Designing a small protein against an OsmC family protein

An exposed strand edge poses a double chemical problem: its backbone needs hydrogen-bond partners, while the side chains around it mix greasy surface with charge. Our target, an OsmC family protein from Actinoplanes, offers such an edge beside a helix.

Target sequence: MALVQSGQTASVASIRDHAVVMDRPSSHGGSDAGPMGGETLLAAVGGCFMSTFYAAAQARSVPIEGATSRVTGVFVANPRRFGSIHIEVSCDSCPPADLEHLVEVAERGCLVAATLRQGMAVTASVAAEPAHPRRPADAAGA

The starting binder, 92 residues long: SLLALLSPEERERYDRGELEDISAEIIRSPKGITLLFIHSFTDEITVYIINSRKAIVKFLRERGLDVDVETDEELIEWLEENLGIKVISSSQ

Predicted starting complex, target first:
């Protein structure tokens, strides 16, 4: 693929009939036309991981609706780089045990995760339930 | 503002002055919409990839935002009007 300059600071990658725009924020001398390369890398890790997750679900006849991922890259120094990337997955339509299994399968089968793992920690987990109700679910089993 | 999208834990970090950058974009394709929400704190970058209108509405409501939309188009308008989030189309 080729990256083509757009404006003074942005780059556009044309991939089949899609475009990916990358830039820097104005505070770093860019025009804020798109995410930075590091942000785009994390988005690509999440996207590739979730593609593997969806394929695993399909192969096991587990229907998936409304899956969300949260990808965090933590910096280390000398030089500044990602020292670890973690992928959290949530999906309300999927029973917790199935979700945990699919995440494990995707973690083992993801090309991008395996590739990056040569130089950093890459891990995945099922996300904790966001905005957990203050129910005594922790006090009373259901 | 995009600060409304921060979780309670992320809000505490913002209050301590640790937020460096925050941004969000809408990706629209024939298959639906995705919200990309990205923030950088002093020691990490986090990317949220939220697919479908249902998941986006749930995410907004978990942040206390009053959203009442029935179509992808209505959600896009809501996001632009209330949060200033712009559409980036990969298929245009």
């Amino acid at each position: 693929m080729a990256l083509v300059q757009s404006g003074q600071t942005a780059s556009v990658a044309s991939i089949r009939d899609h475009a990916v725009v990358m830039d820097r924020p104005s505070s770093h001398g860019g025009s804020d036309a798109g995410p930075m390369g590091g942000e785009t890398l994390l988005a690509a890790v999440g996207g590739c991981f979730m593609s593997t997750f969806y394929a695993a679900a399909q192969a096991r006849s587990v229907p998936i609706e409304g899956a969300t991922s949260r990808v965090t890259g933590v910096f280390v120094a000398n030089p500044r780089r990602f020292g670890s990337i973690h992928i959290e997955v949530s999906c309300d339509s999927c029973p917790p045990a199935d979700l945990e299994h699919l995440v494990e399968v995707a973690e083992r089968g993801c090309l991008v995760a395996a590739t990056l793992r040569q130089g950093m920690a890459v891990t995945a987990s099922v996300a904790a339930e966001p905005a957990h109700p203050r129910r005594p679910a922790d006090a009373a089993g259901a | 503002s995009l600060l409304a999208l921060l979780s309670p834990e992320e809000r505490e970090r913002y209050d301590r002055g640790e937020l460096e950058d925050i941004s969000a974009e809408i990706i629209r394709s024939p298959k639906g919409i995705t919200l990309l929400f990205i923030h950088s704190f002093t020691d990490e970058i986090t990317v949220y990839i939220i697919n479908s209108r249902k998941a986006i509405v749930k995410f907004l409501r978990e942040r206390g935002l009053d959203v009442d939309v029935e179509t992808d188009e209505e959600l896009i308008e809501w996001l632009e009007e209330n949060l200033g989030i712009k559409v980036i189309s990969s298929s245009q």

All structures and outcomes here are computed, so they predict binding without measuring it.

The binder lays its third strand along the target's, with I45, V47 and I49 pairing through the backbone with target G73, V71 and S69. Their side chains face the target's helix. Each trial mutates the running best, initially this starting design.

What does K58L, in the binder's second helix, do? It is predicted to be neutral, so the running best stands. Lysine forms a salt bridge with target D92, whereas leucine only grazes it, and binder E62 now lies near that like charge. The bridge appears dispensable, perhaps because water competes for both partners.

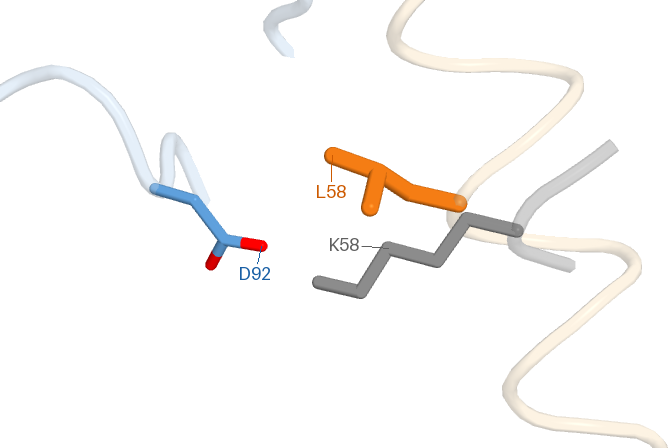
K58L beside target D92, with the old side chain gray, the new one orange and target residues blue. These views use one predicted model apiece and draw its polar contacts as dashes; some don't hold up in repeat predictions, and the text doesn't count them.

What about I38K with T46S, on the second and third strands? The pair is predicted to bind worse and is dropped. Isoleucine rests against target P35 and E39, but lysine merely brushes P35. Serine keeps threonine's hydrogen bond to target T72 while giving up its packing against R70. Three other binder residues also lose contacts. Thinner packing is a plausible cause, though we cannot apportion it between the mutations.

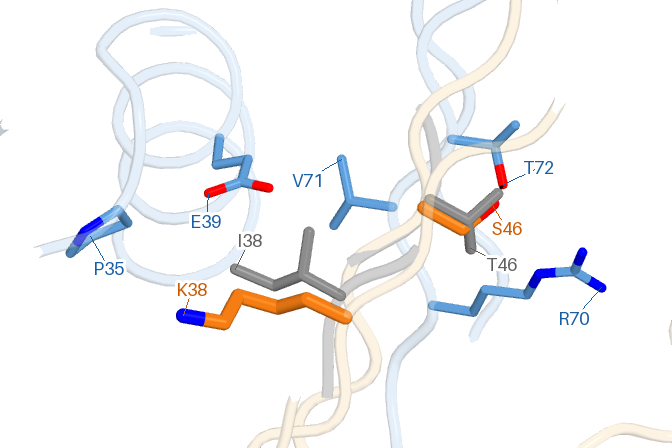
T46S and I38K with target P35, E39, R70, V71 and T72.

How do V47A, in the pairing strand, and E62D, in the second helix, fare? They rank worse and are discarded. Alanine preserves the backbone bond to target V71 but cannot reach L42 and A43 as valine does. Aspartate loses a faint touch on target P130 and A131. The missing hydrophobic contact is the likelier culprit, although neither mutation is tried alone.

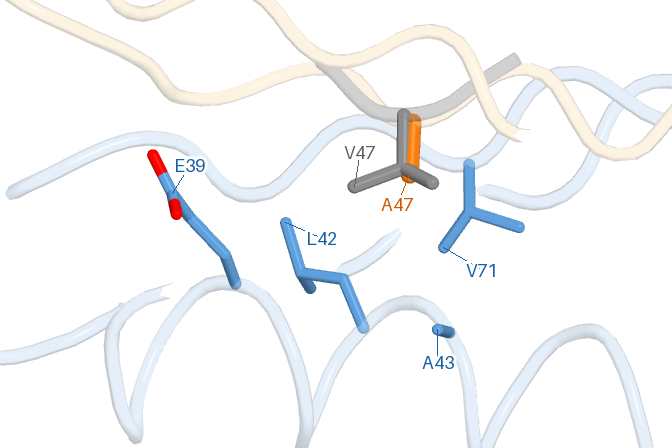
V47A among target E39, L42, A43 and V71.

Now take E20N in the first strand and S91G near the binder's C-terminus: what happens? The ranking hardly moves, and neither is kept. Position 20 loses a glancing contact with target R80, and glycine skims target H18 just as serine does. Both sit at the fringe of this pose.

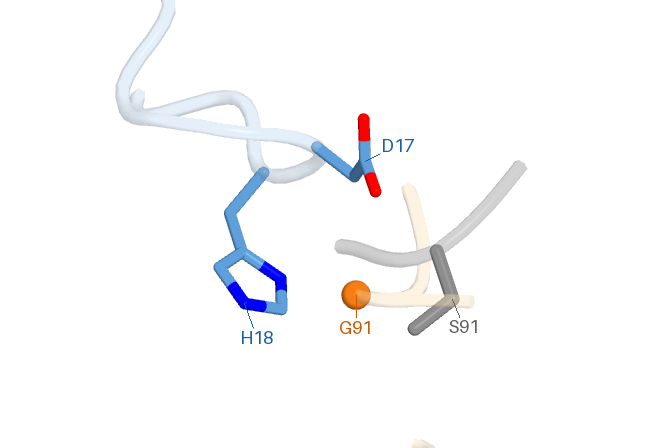
S91G near target D17 and H18.

And I88R with S90V, in the same tail? These are predicted to be neutral and are left behind. Neither original residue holds a steady contact. Arginine just reaches target V21 and A33, while valine finds no partner, so there is little new interface to reward.

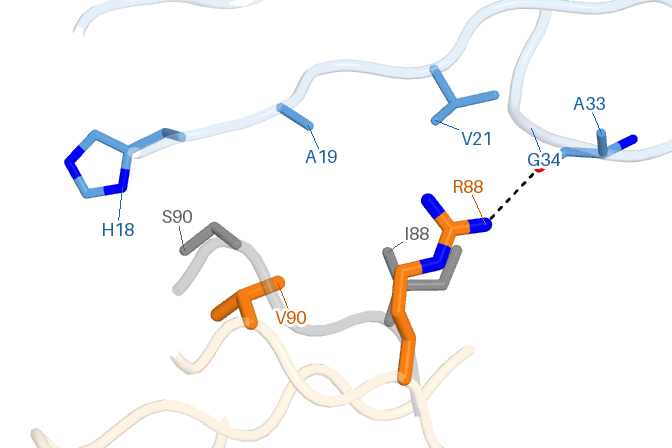
I88R and S90V with target H18, A19, V21, A33 and G34.

What follows from T42Y, in the loop before the pairing strand, and I50V, within that strand? The design is predicted to bind better and becomes the running best. Tyrosine, like threonine, only lightly touches target F75 and R80. Valine exchanges isoleucine's packing against target T68 for slight contact with A67 and T68. These contacts do not explain the gain, and the credit stays with the pair.

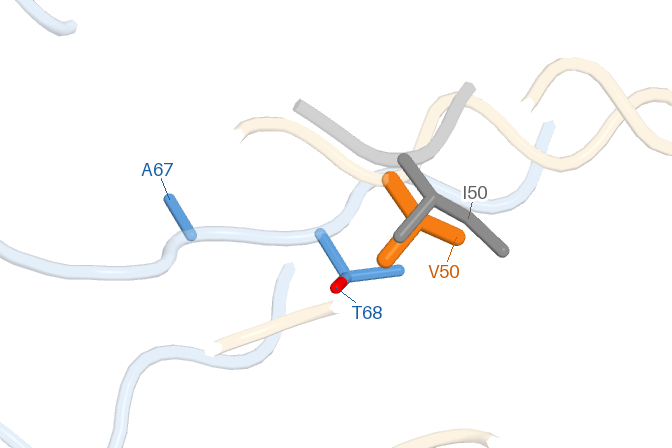
I50V beside target A67 and T68.

Where do the loop mutations E44T and S91E take us? The design ranks about the same, so we keep neither. Threonine lies against target T72 and V74 as glutamate does, suggesting that this contact needs no charge. In the tail, glutamate loses serine's marginal contact with target H18 and A19.

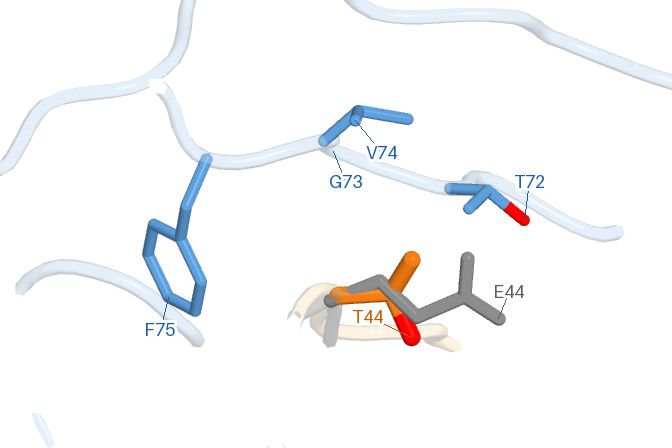
E44T with target T72, G73, V74 and F75.

What of V50N in the pairing strand with A55T in the second helix? The predicted effect is neutral, and the running best is unchanged. Asparagine sits more firmly against target T68 than valine does, and threonine adds T68 to alanine's contact with G66. More contact need not help; the cost of stripping water from polar groups may offset it.

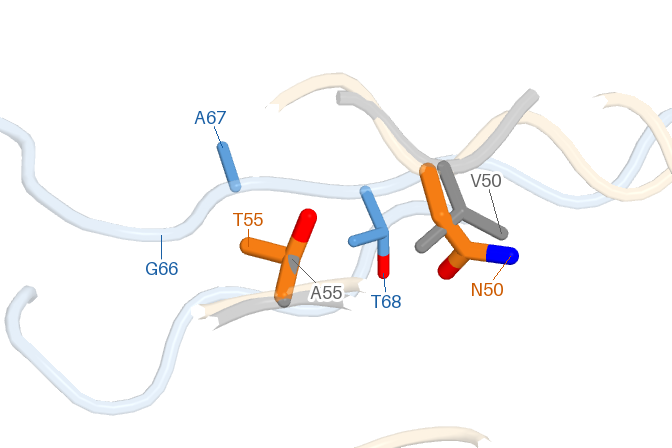
A55T and V50N with target G66, A67 and T68, the old binder overlaid on the new pose.

How does the pairing strand respond to I45T? Predicted binding stays level, and isoleucine remains. It touches target E39, L42, F75 and F82, while threonine retains L42, F75 and the backbone bond to G73. Both residues branch at the beta carbon, a shape that suits strands and may matter more here than filling the whole pocket.

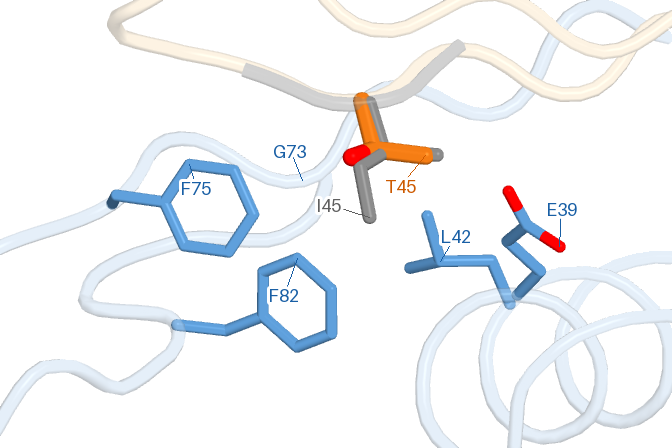
I45T among target E39, L42, G73, F75 and F82.

What about the reverse exchange next door, T46I? It ranks better and is carried forward. Threonine leans on target R70 and hydrogen-bonds to T72; isoleucine gives up that bond and nestles against both. Arginine's stem and threonine's methyl offer nonpolar surface, and covering it is apparently worth more than the hydrogen bond. That fits the earlier setback involving serine, which keeps the bond but covers less.

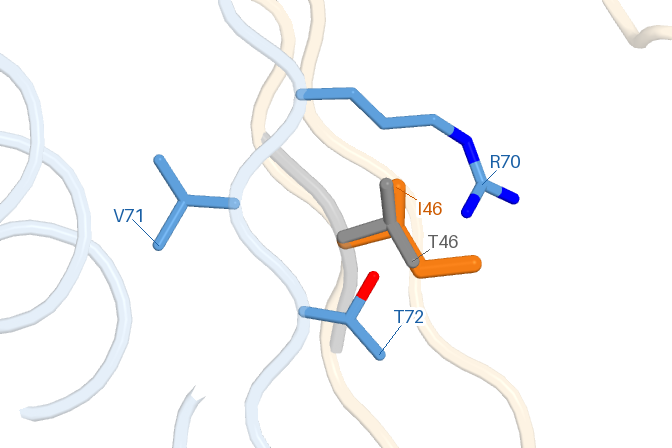
T46I against target R70, V71 and T72.

Turning to the first strand, what does E25L do? It is predicted to be deleterious and is set aside. Glutamate only grazes target P35, and leucine makes no lasting contact. So small a difference does not account for the result.

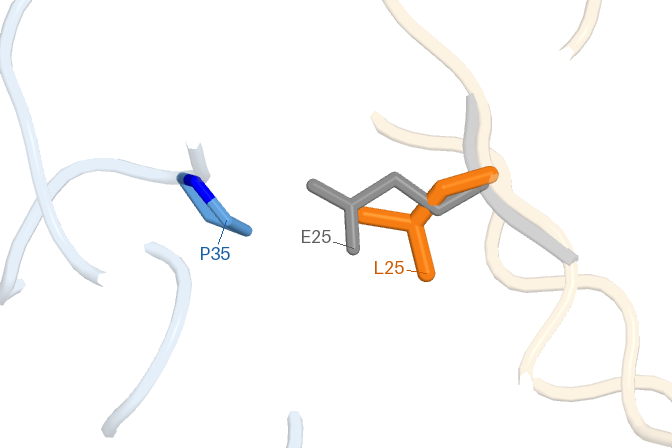
E25L near target P35, the old binder overlaid on the new pose.

And E25K at the same position? This also ranks worse, so glutamate stays. Lysine has no stable target partner, and binder I38 loses its hold on target P35. Since both replacements remove a negative charge, glutamate may help through longer-range electrostatics or by steadying the binder's sheet, but that is inference.

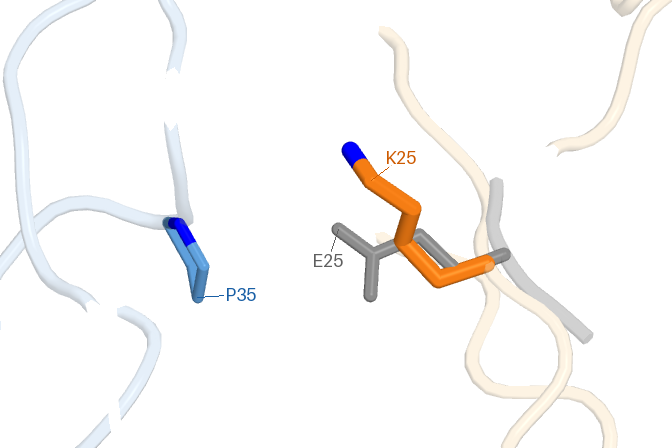
E25K near target P35.

What comes of two conservative mutations, I45V and K58R? Together they are predicted to be neutral and are not retained. Valine keeps target L42, F75, F82 and the G73 backbone bond, losing only E39. Arginine preserves the salt bridge to target D92, and binder D21 settles against target P25. Again, a smaller beta-branched residue seems adequate at 45.

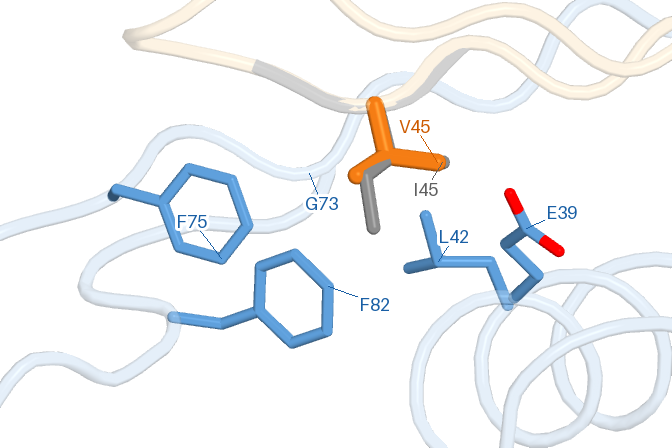
I45V with target E39, L42, G73, F75 and F82, the old binder overlaid on the new pose.

How about D21S in the first strand with E44P in the loop? The pair is predicted to bind better, giving a new running best. Aspartate only skims target P25, S27 and H28, whereas serine contacts P25 and hydrogen-bonds to E39. Proline keeps glutamate's contacts with target T72 and V74.

Around them, binder E20 gains a backbone hydrogen bond to target S27 and contact with H28, and binder S40 bonds to target E39, while binder D43 loses its backbone pairing with target F75. Removing an acid near E39 may let the sheet approach, and proline may stiffen the loop, but their contributions are not separated.

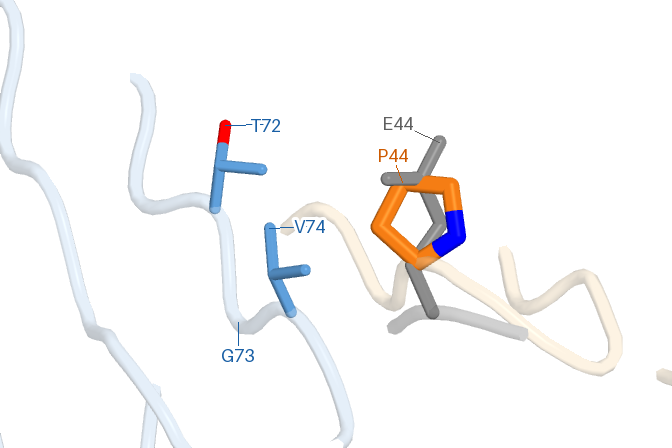
E44P with target T72, G73 and V74, the old binder overlaid on the new pose.

What does one added methyl group do, in S40T on the second strand? The design ranks far worse and is rejected. Threonine keeps serine's hydrogen bond to target E39 and adds contact with M36. Yet binder E20 loses its backbone bond to target S27, and binder S52 its bond to the backbone of target E65. The methyl probably crowds a close fit and shifts the binder.

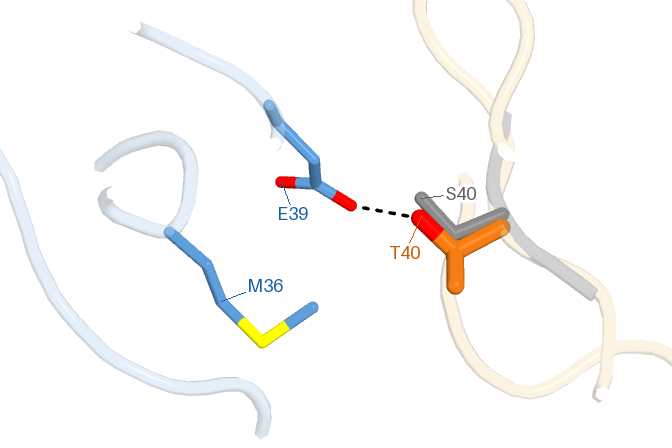
S40T between target M36 and E39.

What if E20D accompanies S40T? Predicted binding is worse than for the running best, though by less, and both are dropped. Threonine again meets target M36 and bonds to E39. The shorter aspartate retains a hydrogen bond to target H28 but lacks glutamate's packing there and the backbone bond to S27. Why the penalty is milder is unclear from these contacts.

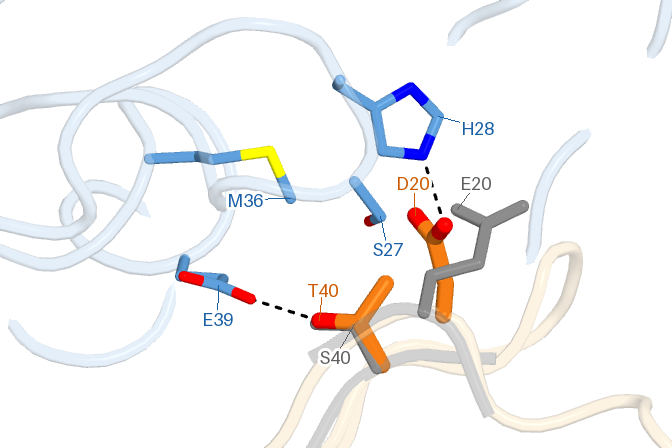
E20D and S40T with target S27, H28, M36 and E39.

And S40T with the tail mutation S89D? This is predicted to bind far worse and is not adopted. Position 89 holds no steady contact either way. Threonine repeats its contacts with target M36 and E39, the bonds to target S27 and E65 vanish again, and binder I46 slips off target T72. The resemblance to S40T alone points to threonine.

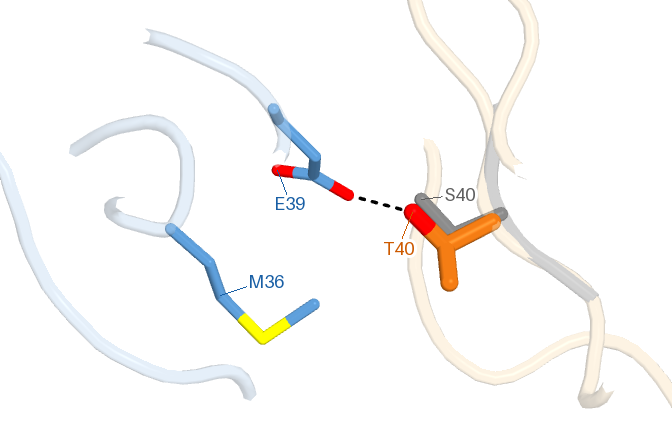
S40T beside target M36 and E39.

The overall best therefore carries D21S, T42Y, E44P, T46I and I50V. It ranks far better than the start, with a confidently predicted interface.

Its sequence: SLLALLSPEERERYDRGELESISAEIIRSPKGITLLFIHSFYDPIIVYIVNSRKAIVKFLRERGLDVDVETDEELIEWLEENLGIKVISSSQ

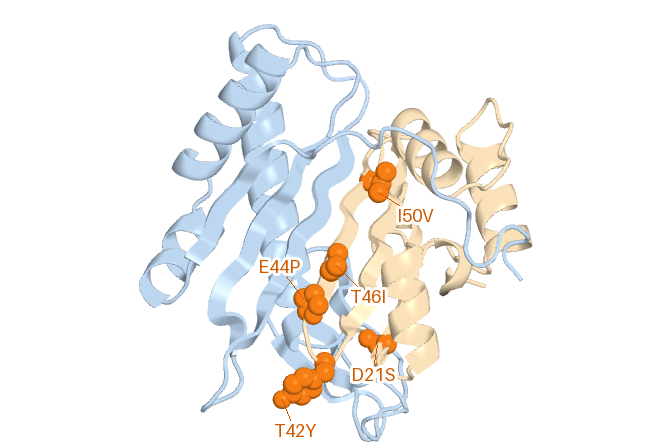
The whole final complex, with the target pale blue, the binder pale orange and side chains that differ from the start as orange spheres.

So what does this target want? The predictions favor a paired strand at binder positions 45 to 51, with beta-branched side chains facing the target's helix. Position 45 tolerates isoleucine, valine or threonine, while 47 appears to need valine's bulk against target L42 and A43. On the strand's other face, they favor a hydrophobic residue at 46, covering target R70 and T72.

Near target E39, they favor small hydroxyl side chains at binder 21 and 40, with isoleucine at 38 and glutamate at 20 reaching target H28. Tyrosine 42, proline 44 and valine 50 belong to favored pairs, as does serine 21, so their individual worth is uncertain. The salt bridge at 58 and the tail seem to matter little. Avoid leucine or lysine in place of glutamate 25, be wary of trimming side chains at 46 and 47, and above all avoid threonine at 40.